# A nanobody against a Nitrosomonas DUF3293 protein

The nanobody covered a stretch of β-strands, flanked by helices and loops, on a DUF3293 domain-containing protein from Nitrosomonas. That surface offered aromatic and aliphatic side chains alongside exposed backbone groups.

Target sequence: MLRIGSQSKSVATLLQATGNQNAAYITACNPASQMVTPEENQSATIQLYKQLAGYSKHLYPGESIDPAGEWPAEAGFLALGIDLATARTIGHAFGQNAIIWMNTDAISRLVLLR

Starting nanobody: QVQLQESGGGLVQAGGSLRLSCAASGFAKMWRTRGWYRQAPGKEREFVAAIWMTPLAWYADSVKGRFTISRDNAKNTVYLQMNSLKPEDTAVYYCAASAMLDFTWVWYWGQGTQVTVSS

Predicted complex (target, then binder):
Amino acid sequence: MLRIGSQSKSVATLLQATGNQNAAYITACNPASQMVTPEENQSATIQLYKQLAGYSKHLYPGESIDPAGEWPAEAGFLALGIDLATARTIGHAFGQNAIIWMNTDAISRLVLLR
Amino acid sequence: QVQLQESGGGLVQAGGSLRLSCAASGFAKMWRTRGWYRQAPGKEREFVAAIWMTPLAWYADSVKGRFTISRDNAKNTVYLQMNSLKPEDTAVYYCAASAMLDFTWVWYWGQGTQVTVSS
């Protein structure tokens, strides 16, 4: 099932202000939807940052929050100016089943990596 | 409604220190990532530091080694200790909470606190 979020005006403004055309939210936590230790998630988050920094000058720490409260919040990054193919490759390398991607409209789109 | 309130700004000589505080009120523990951003006149708002619920803290290169972010979860407060301040650190400092909430990226911002570093 394809999921589409609402427009984020703050992201739309930020994309325009920085001259970027897209954004991706990627987490390295709990790969393949399997819970791992906080230390493993912390280590993976550091490695994710290093990968993203090679492609984007605009990285913003955040976390994904399950509104149902059934899954723990996952640390991750909003990265501006990273193309979809690169974002997919990075998410896949960290064992993620999906990433969130936005174009200039700043509407979140779930992108499956399987 | 999430409310973030900064305090601790002011005027300080170059080389001095300030400690900023950001208290959150009225909201659930789901606001676990907090950060500081700053905006100088005529410039874009830029990232300074962030902290997750784990002890992981993240810093912009321009402040590494001089600034330290920390949190007191019992008070729902995040701190920014700023040492070795330089005139280029002069800005309004904003506290933020950021998350991918229900499939939408959101920021919640404080009102800002002015930091002025004189030479």

All structures and outcomes here were computed, and experiments might show otherwise. Numbering runs sequentially along each chain, without an antibody scheme.

At the start, CDR1 met target Glu63, CDR2 reached from target Pro61 to the neighbouring helix, and CDR3 paired with the target strand at Glu63 and Ile65. Each step was compared with the working design, the best up to that point.

## Alanine 57 to tryptophan, serine 98 to glycine, aspartate 102 to glutamine

In this binder, these changes boosted predicted binding and were carried forward. Gly98 gave up serine's hydrogen bond to the backbone of target Pro61, while binder Thr33 gained contact with that proline and binder Trp105 with target Tyr60. Removing the side chain may have let its neighbours settle closer. Trp57 only grazed target Gln42, and Gln102 stayed against target Pro67. No single change could be credited.

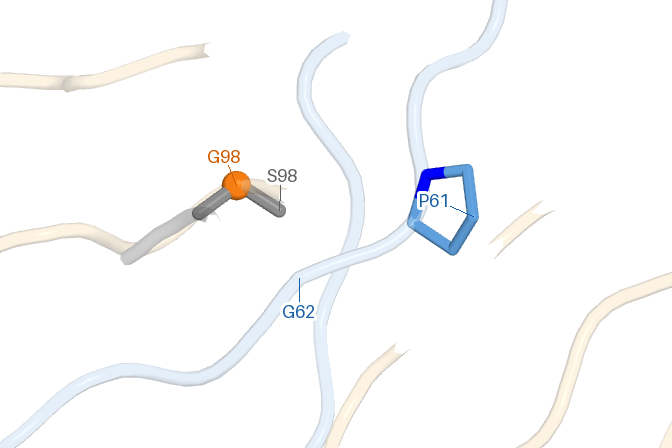
Serine 98 to glycine, with the old side chain gray, the new residue orange, and target Pro61 and Gly62 blue. Throughout, dashed lines are the polar contacts of just the one model drawn; the text counts only contacts that most of the models share.

## Proline 55 to alanine, leucine 56 to tyrosine, leucine 101 to asparagine

The predicted effect on binding was strongly negative, and the variant could not be placed reliably. Leu56 had rested against target Gln42 and Thr45, Pro55 had skimmed that glutamine, and Leu101 had covered target Ile65. A looser, bulkier CDR2 or a polar amide against isoleucine could have been responsible.

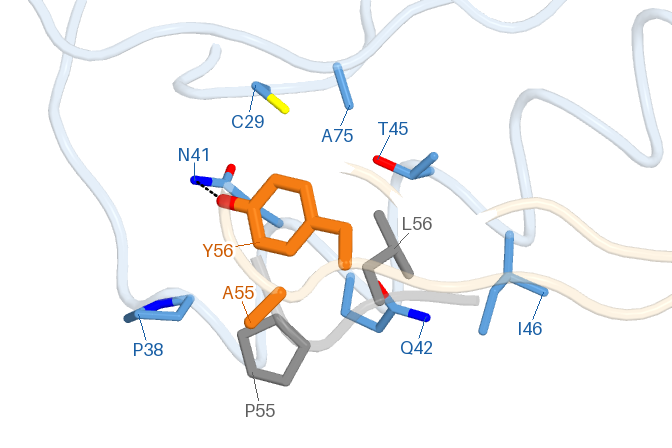
Leucine 56 to tyrosine and proline 55 to alanine, with target Gln42, Thr45 and Ile46.

## Threonine 33 to asparagine, glycine 98 to alanine, tryptophan 107 to tyrosine

The expected result was much weaker binding, with no trustworthy arrangement of the complex. Thr33 had hydrogen-bonded to target Glu63, Gly98 had lain beside the same strand, and Trp107 had covered target Leu14, Tyr60 and Pro61. Losing threonine's methyl and shrinking the ring may have loosened this central packing.

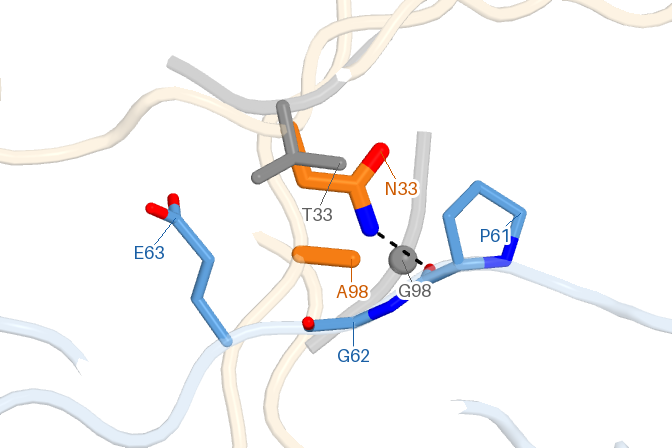
Threonine 33 to asparagine and glycine 98 to alanine, with target Pro61, Gly62 and Glu63.

## Alanine 50 to lysine, leucine 56 to isoleucine, leucine 101 to glycine

These changes sharply reduced predicted binding and left the docking uncertain. Ala50 had sat against target Pro61, probably an awkward place for a long, charged side chain. Glycine removed the side chain that had covered target Ile65. Isoleucine, at the position facing target Gln42 and Thr45, was chemically the mildest change.

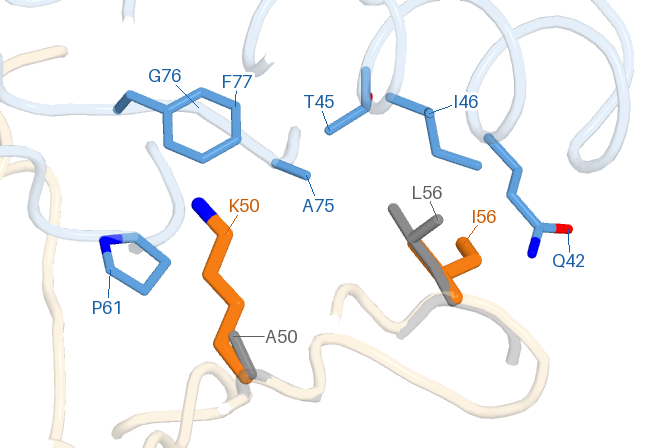
Leucine 56 to isoleucine and alanine 50 to lysine, laid onto the earlier pose, with target Gln42, Thr45 and Pro61.

## Alanine 99 to valine, glutamine 102 to leucine, phenylalanine 103 to tyrosine

The computed effect on binding was negative. Val99 reached target Ile65, and Leu102 kept the contact with target Pro67. Tyr103 still met target Ile4 but lost target Ile100, and binder Trp105 slipped from target Tyr60. The added hydroxyl may have suited the isoleucines poorly.

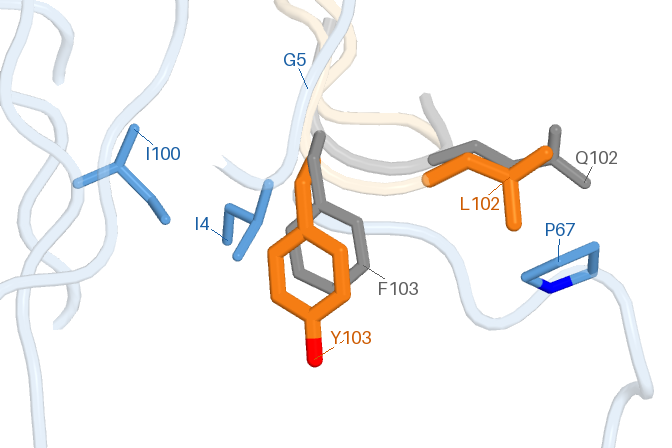
Phenylalanine 103 to tyrosine and glutamine 102 to leucine, with target Ile4, Pro67 and Ile100.

## Tryptophan 58 to tyrosine, glycine 98 to alanine, phenylalanine 103 to tryptophan

Binding was predicted to get weaker. The smaller Tyr58 held target Tyr49 but no longer reached target Ile46, whereas Trp103 kept phenylalanine's contacts. Ala98 gained a backbone hydrogen bond with target Glu63, yet binder Thr33 left target Pro61 and binder Trp107 lost its bond to target Ser10. The losses apparently outweighed the new bond.

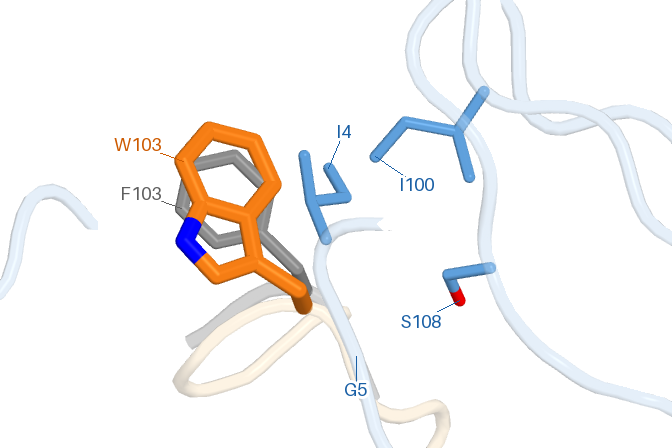
Phenylalanine 103 to tryptophan, with target Ile4, Ile100 and Ser108.

## Tryptophan 31 to lysine, methionine 53 to aspartate, glycine 98 to asparagine

In this binder, the combination greatly reduced modelled binding. Met53 had lain against target Glu63, Ala73 and Glu74, but aspartate found no lasting contact, perhaps repelled by the glutamates. Lys31, like tryptophan, only brushed target Glu63. Asn98 restored the hydrogen bond to target Pro61, while binder Thr33, Trp52 and Trp105 each lost some packing.

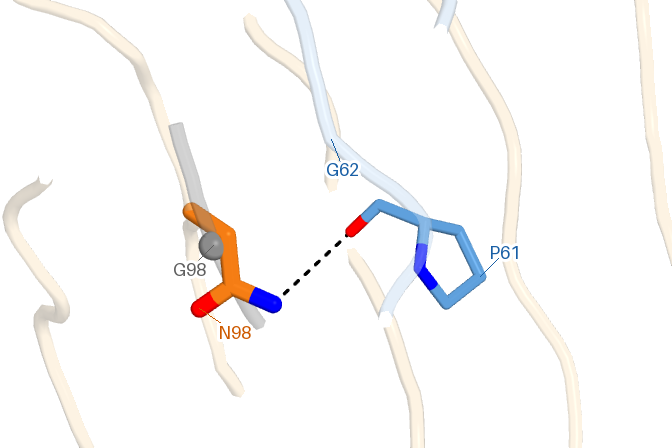
Glycine 98 to asparagine, with target Pro61 and Gly62.

## Methionine 53 to glycine, methionine 100 to serine, phenylalanine 103 to leucine

The predicted effect was strongly negative, and no dependable complex emerged. Met100 had nestled among target Tyr25, Ser64 and Ile100, Phe103 against target Ile4 and Ile100, and Met53 beside target Ala73. Shrinking all of them probably removed too much nonpolar surface.

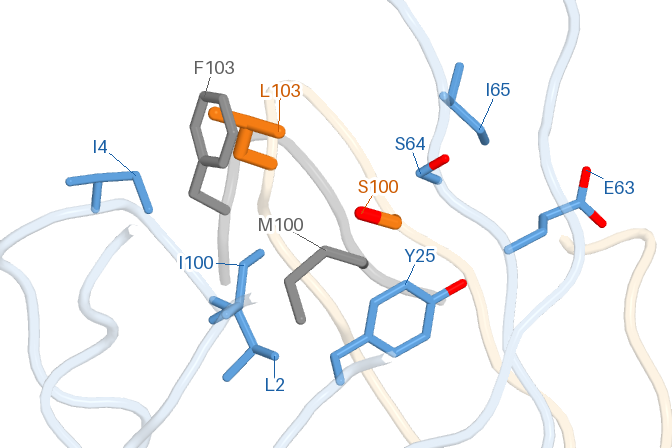
Methionine 100 to serine and phenylalanine 103 to leucine, with target Ile4, Tyr25 and Ile100.

## Tryptophan 31 to phenylalanine, alanine 50 to methionine, valine 106 to isoleucine

The expected result was weaker binding. Phe31 and Ile106 stayed marginal, near target Glu63 and Ser10 respectively. Met50 still touched target Pro61, but binder Thr33 lost that proline and binder Trp107 lost target Leu14. The longer side chain may have nudged the surfaces apart.

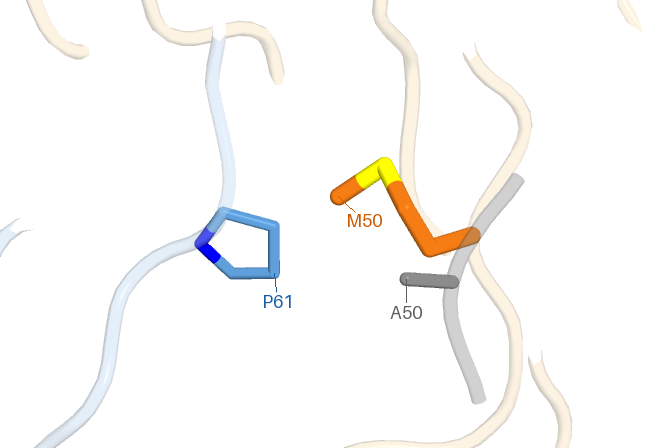
Alanine 50 to methionine, with target Pro61.

## Glycine 98 to tryptophan, methionine 100 to asparagine, leucine 101 to tyrosine

These changes cut predicted binding severely and left the binder's position unresolved. An indole probably could not fit where Gly98 approached the target strand, and asparagine was a short, polar substitute for methionine against target Tyr25 and Ile100. The effect of tyrosine, replacing the leucine over target Ile65, could not be separated out.

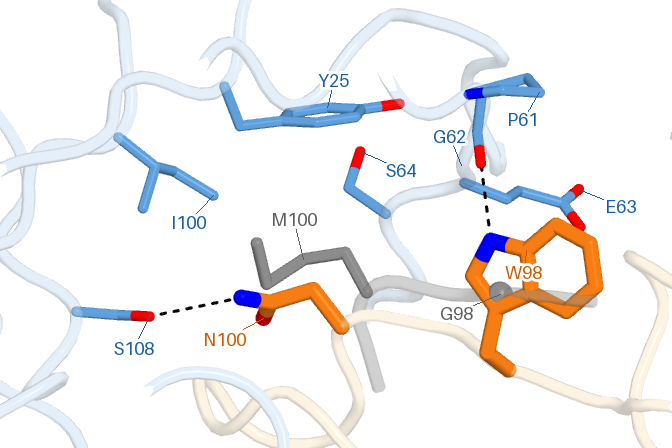
Methionine 100 to asparagine and glycine 98 to tryptophan, with target Tyr25, Pro61 and Ile100.

## Leucine 56 to isoleucine, leucine 101 to tyrosine, threonine 104 to valine

The computed effect on binding was positive, and this became the working design. Each position kept its partners: Ile56 met target Gln42 and Thr45, Tyr101 target Ile65, and Val104 target Ser8. Binder Trp31 also closed onto target Glu63. Such similar contacts did not clearly explain the gain, but it suggested that the earlier setbacks involving Ile56 or Tyr101 owed more to their companion changes.

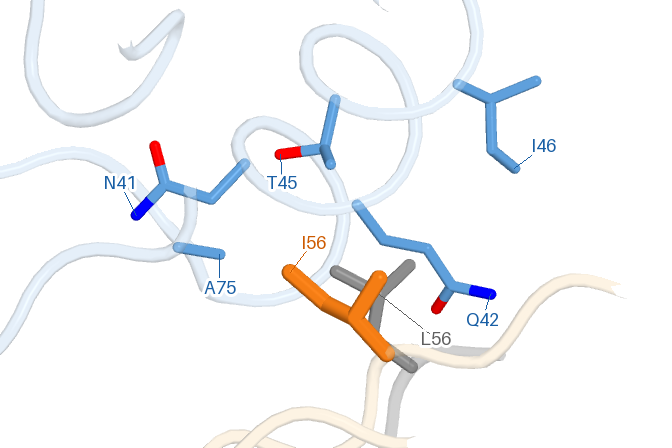
Leucine 56 to isoleucine, with target Gln42, Thr45 and Ile46.

## Tryptophan 31 to tyrosine, alanine 50 to serine, glycine 98 to lysine

Binding was predicted to get much weaker, with no reliable placement. Trp31 had by then covered target Glu63 and Ile65, while Ala50 and Gly98 both lay by target Pro61. Crowding from lysine seemed the likeliest cause, although the smaller ring and polar serine could have contributed.

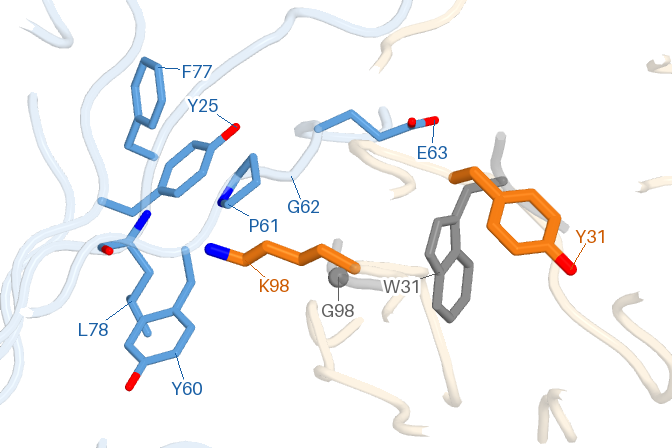
Glycine 98 to lysine and tryptophan 31 to tyrosine, laid onto the earlier pose, with target Pro61, Gly62 and Glu63.

## Proline 55 to methionine, tryptophan 57 to tyrosine, glutamine 102 to tyrosine

In this binder, these changes greatly reduced predicted binding. Met55 gained a backbone hydrogen bond to target Gln42, Tyr57 still grazed that residue, and Tyr102 stayed on target Pro67. Binder Trp31 lost its packing against target Glu63, but the contacts hardly accounted for so large a drop.

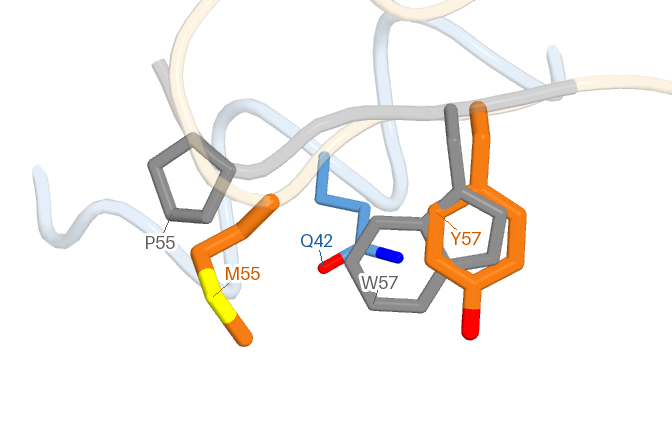
Proline 55 to methionine and tryptophan 57 to tyrosine, with target Gln42.

## Tyrosine 101 to tryptophan, tryptophan 105 to leucine, tryptophan 107 to tyrosine

The modelled effect on binding was strongly negative. Leu105 kept target Val11, Tyr25 and Leu78 but no longer reached target Tyr60 and Gly62. Trp101 stayed on target Ile65, and Tyr107 kept its partners while adding a hydrogen bond to the backbone of target Pro61. With further contacts gained elsewhere, losing the broad indole at 105 was a plausible but unproven cause.

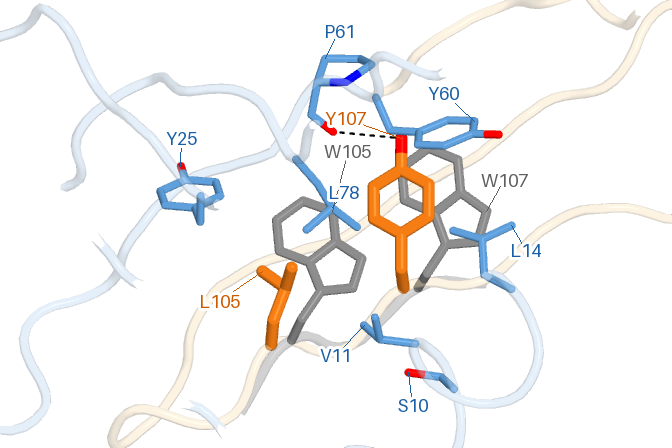
Tryptophan 105 to leucine and tryptophan 107 to tyrosine, with target Val11, Leu14, Tyr25 and Tyr60.

## Glycine 98 to lysine, phenylalanine 103 to methionine, valine 106 to isoleucine

The expected result was far weaker binding, and the geometry was uncertain. Lysine again probably crowded the target strand around Pro61. Methionine replaced the ring against target Ile4 with a flexible chain, whereas Val106 had only skimmed target Ser10.

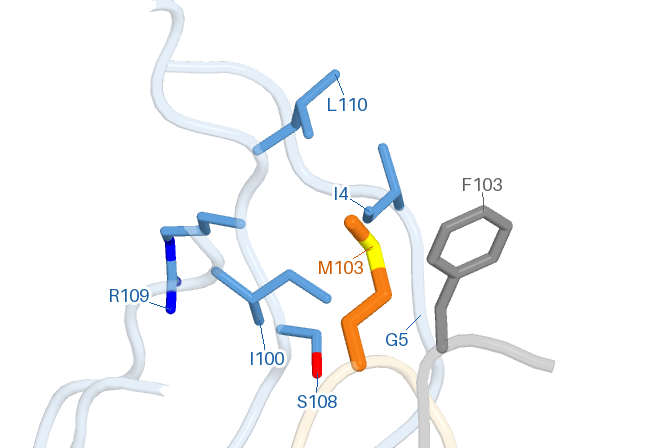
Phenylalanine 103 to methionine, laid onto the earlier pose, with target Ile4, Ile100 and Ser108.

## Threonine 33 to tyrosine, tyrosine 101 to alanine, phenylalanine 103 to tryptophan

These changes sharply reduced computed binding, leaving no credible docking. Tyrosine was probably too large for Thr33's place against target Pro61 through Glu63, and alanine offered little to cover target Ile65. Trp103 had preserved its contacts in an earlier step, making it a less obvious suspect.

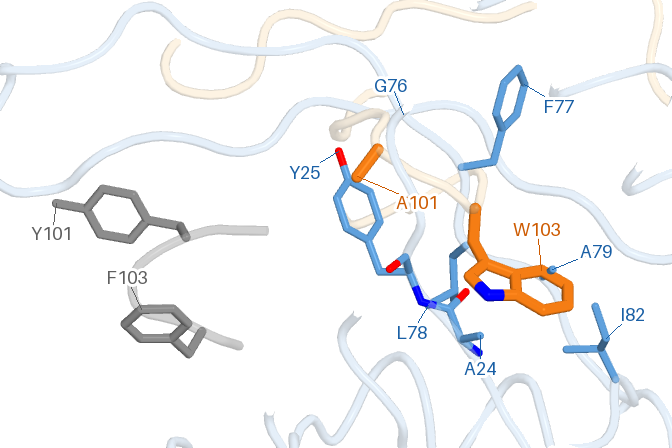
Phenylalanine 103 to tryptophan and tyrosine 101 to alanine, with target Tyr25, Phe77 and Leu78.

## The final design and what the target favors

The best design carried Ile56, Trp57, Gly98, Tyr101, Gln102 and Val104. Its predicted binding ranked far above the start, with moderate confidence in the interface.

Final nanobody: QVQLQESGGGLVQAGGSLRLSCAASGFAKMWRTRGWYRQAPGKEREFVAAIWMTPIWWYADSVKGRFTISRDNAKNTVYLQMNSLKPEDTAVYYCAAGAMYQFVWVWYWGQGTQVTVSS

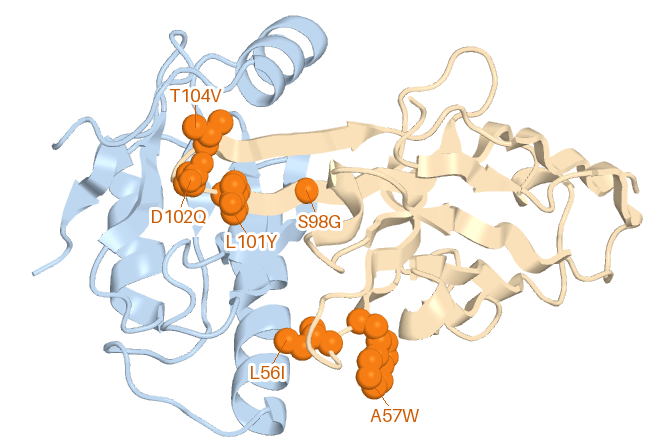
The final complex, with the target pale blue, the binder pale orange and the side chains that differ from the start as orange spheres.

The predictions favored small binder residues against the target strand from Pro61 to Glu63: Gly98, Ala50 and the hydrogen-bonding Thr33. Around them they favored large, mostly nonpolar side chains. Met100 paired its backbone with that strand while reaching target Tyr25, and Trp105 and Trp107 bridged from target Tyr60 to the helix bearing Val11 and Leu14. Tyr101 covered target Ile65, and Phe103 met target Ile4. In CDR2, Trp52, which was never varied, lay against target Pro61 and Phe77, while Ile56 and Trp58 covered the target helix from Gln42 to Tyr49.

Because the changes came in groups, preferences at single positions remained inferences. The predictions argued against bulk at binder positions 33, 50 and 98, an acid at 53, and smaller side chains at 58, 100, 101 and 105. They also disfavored trading broad packing for an extra hydrogen bond.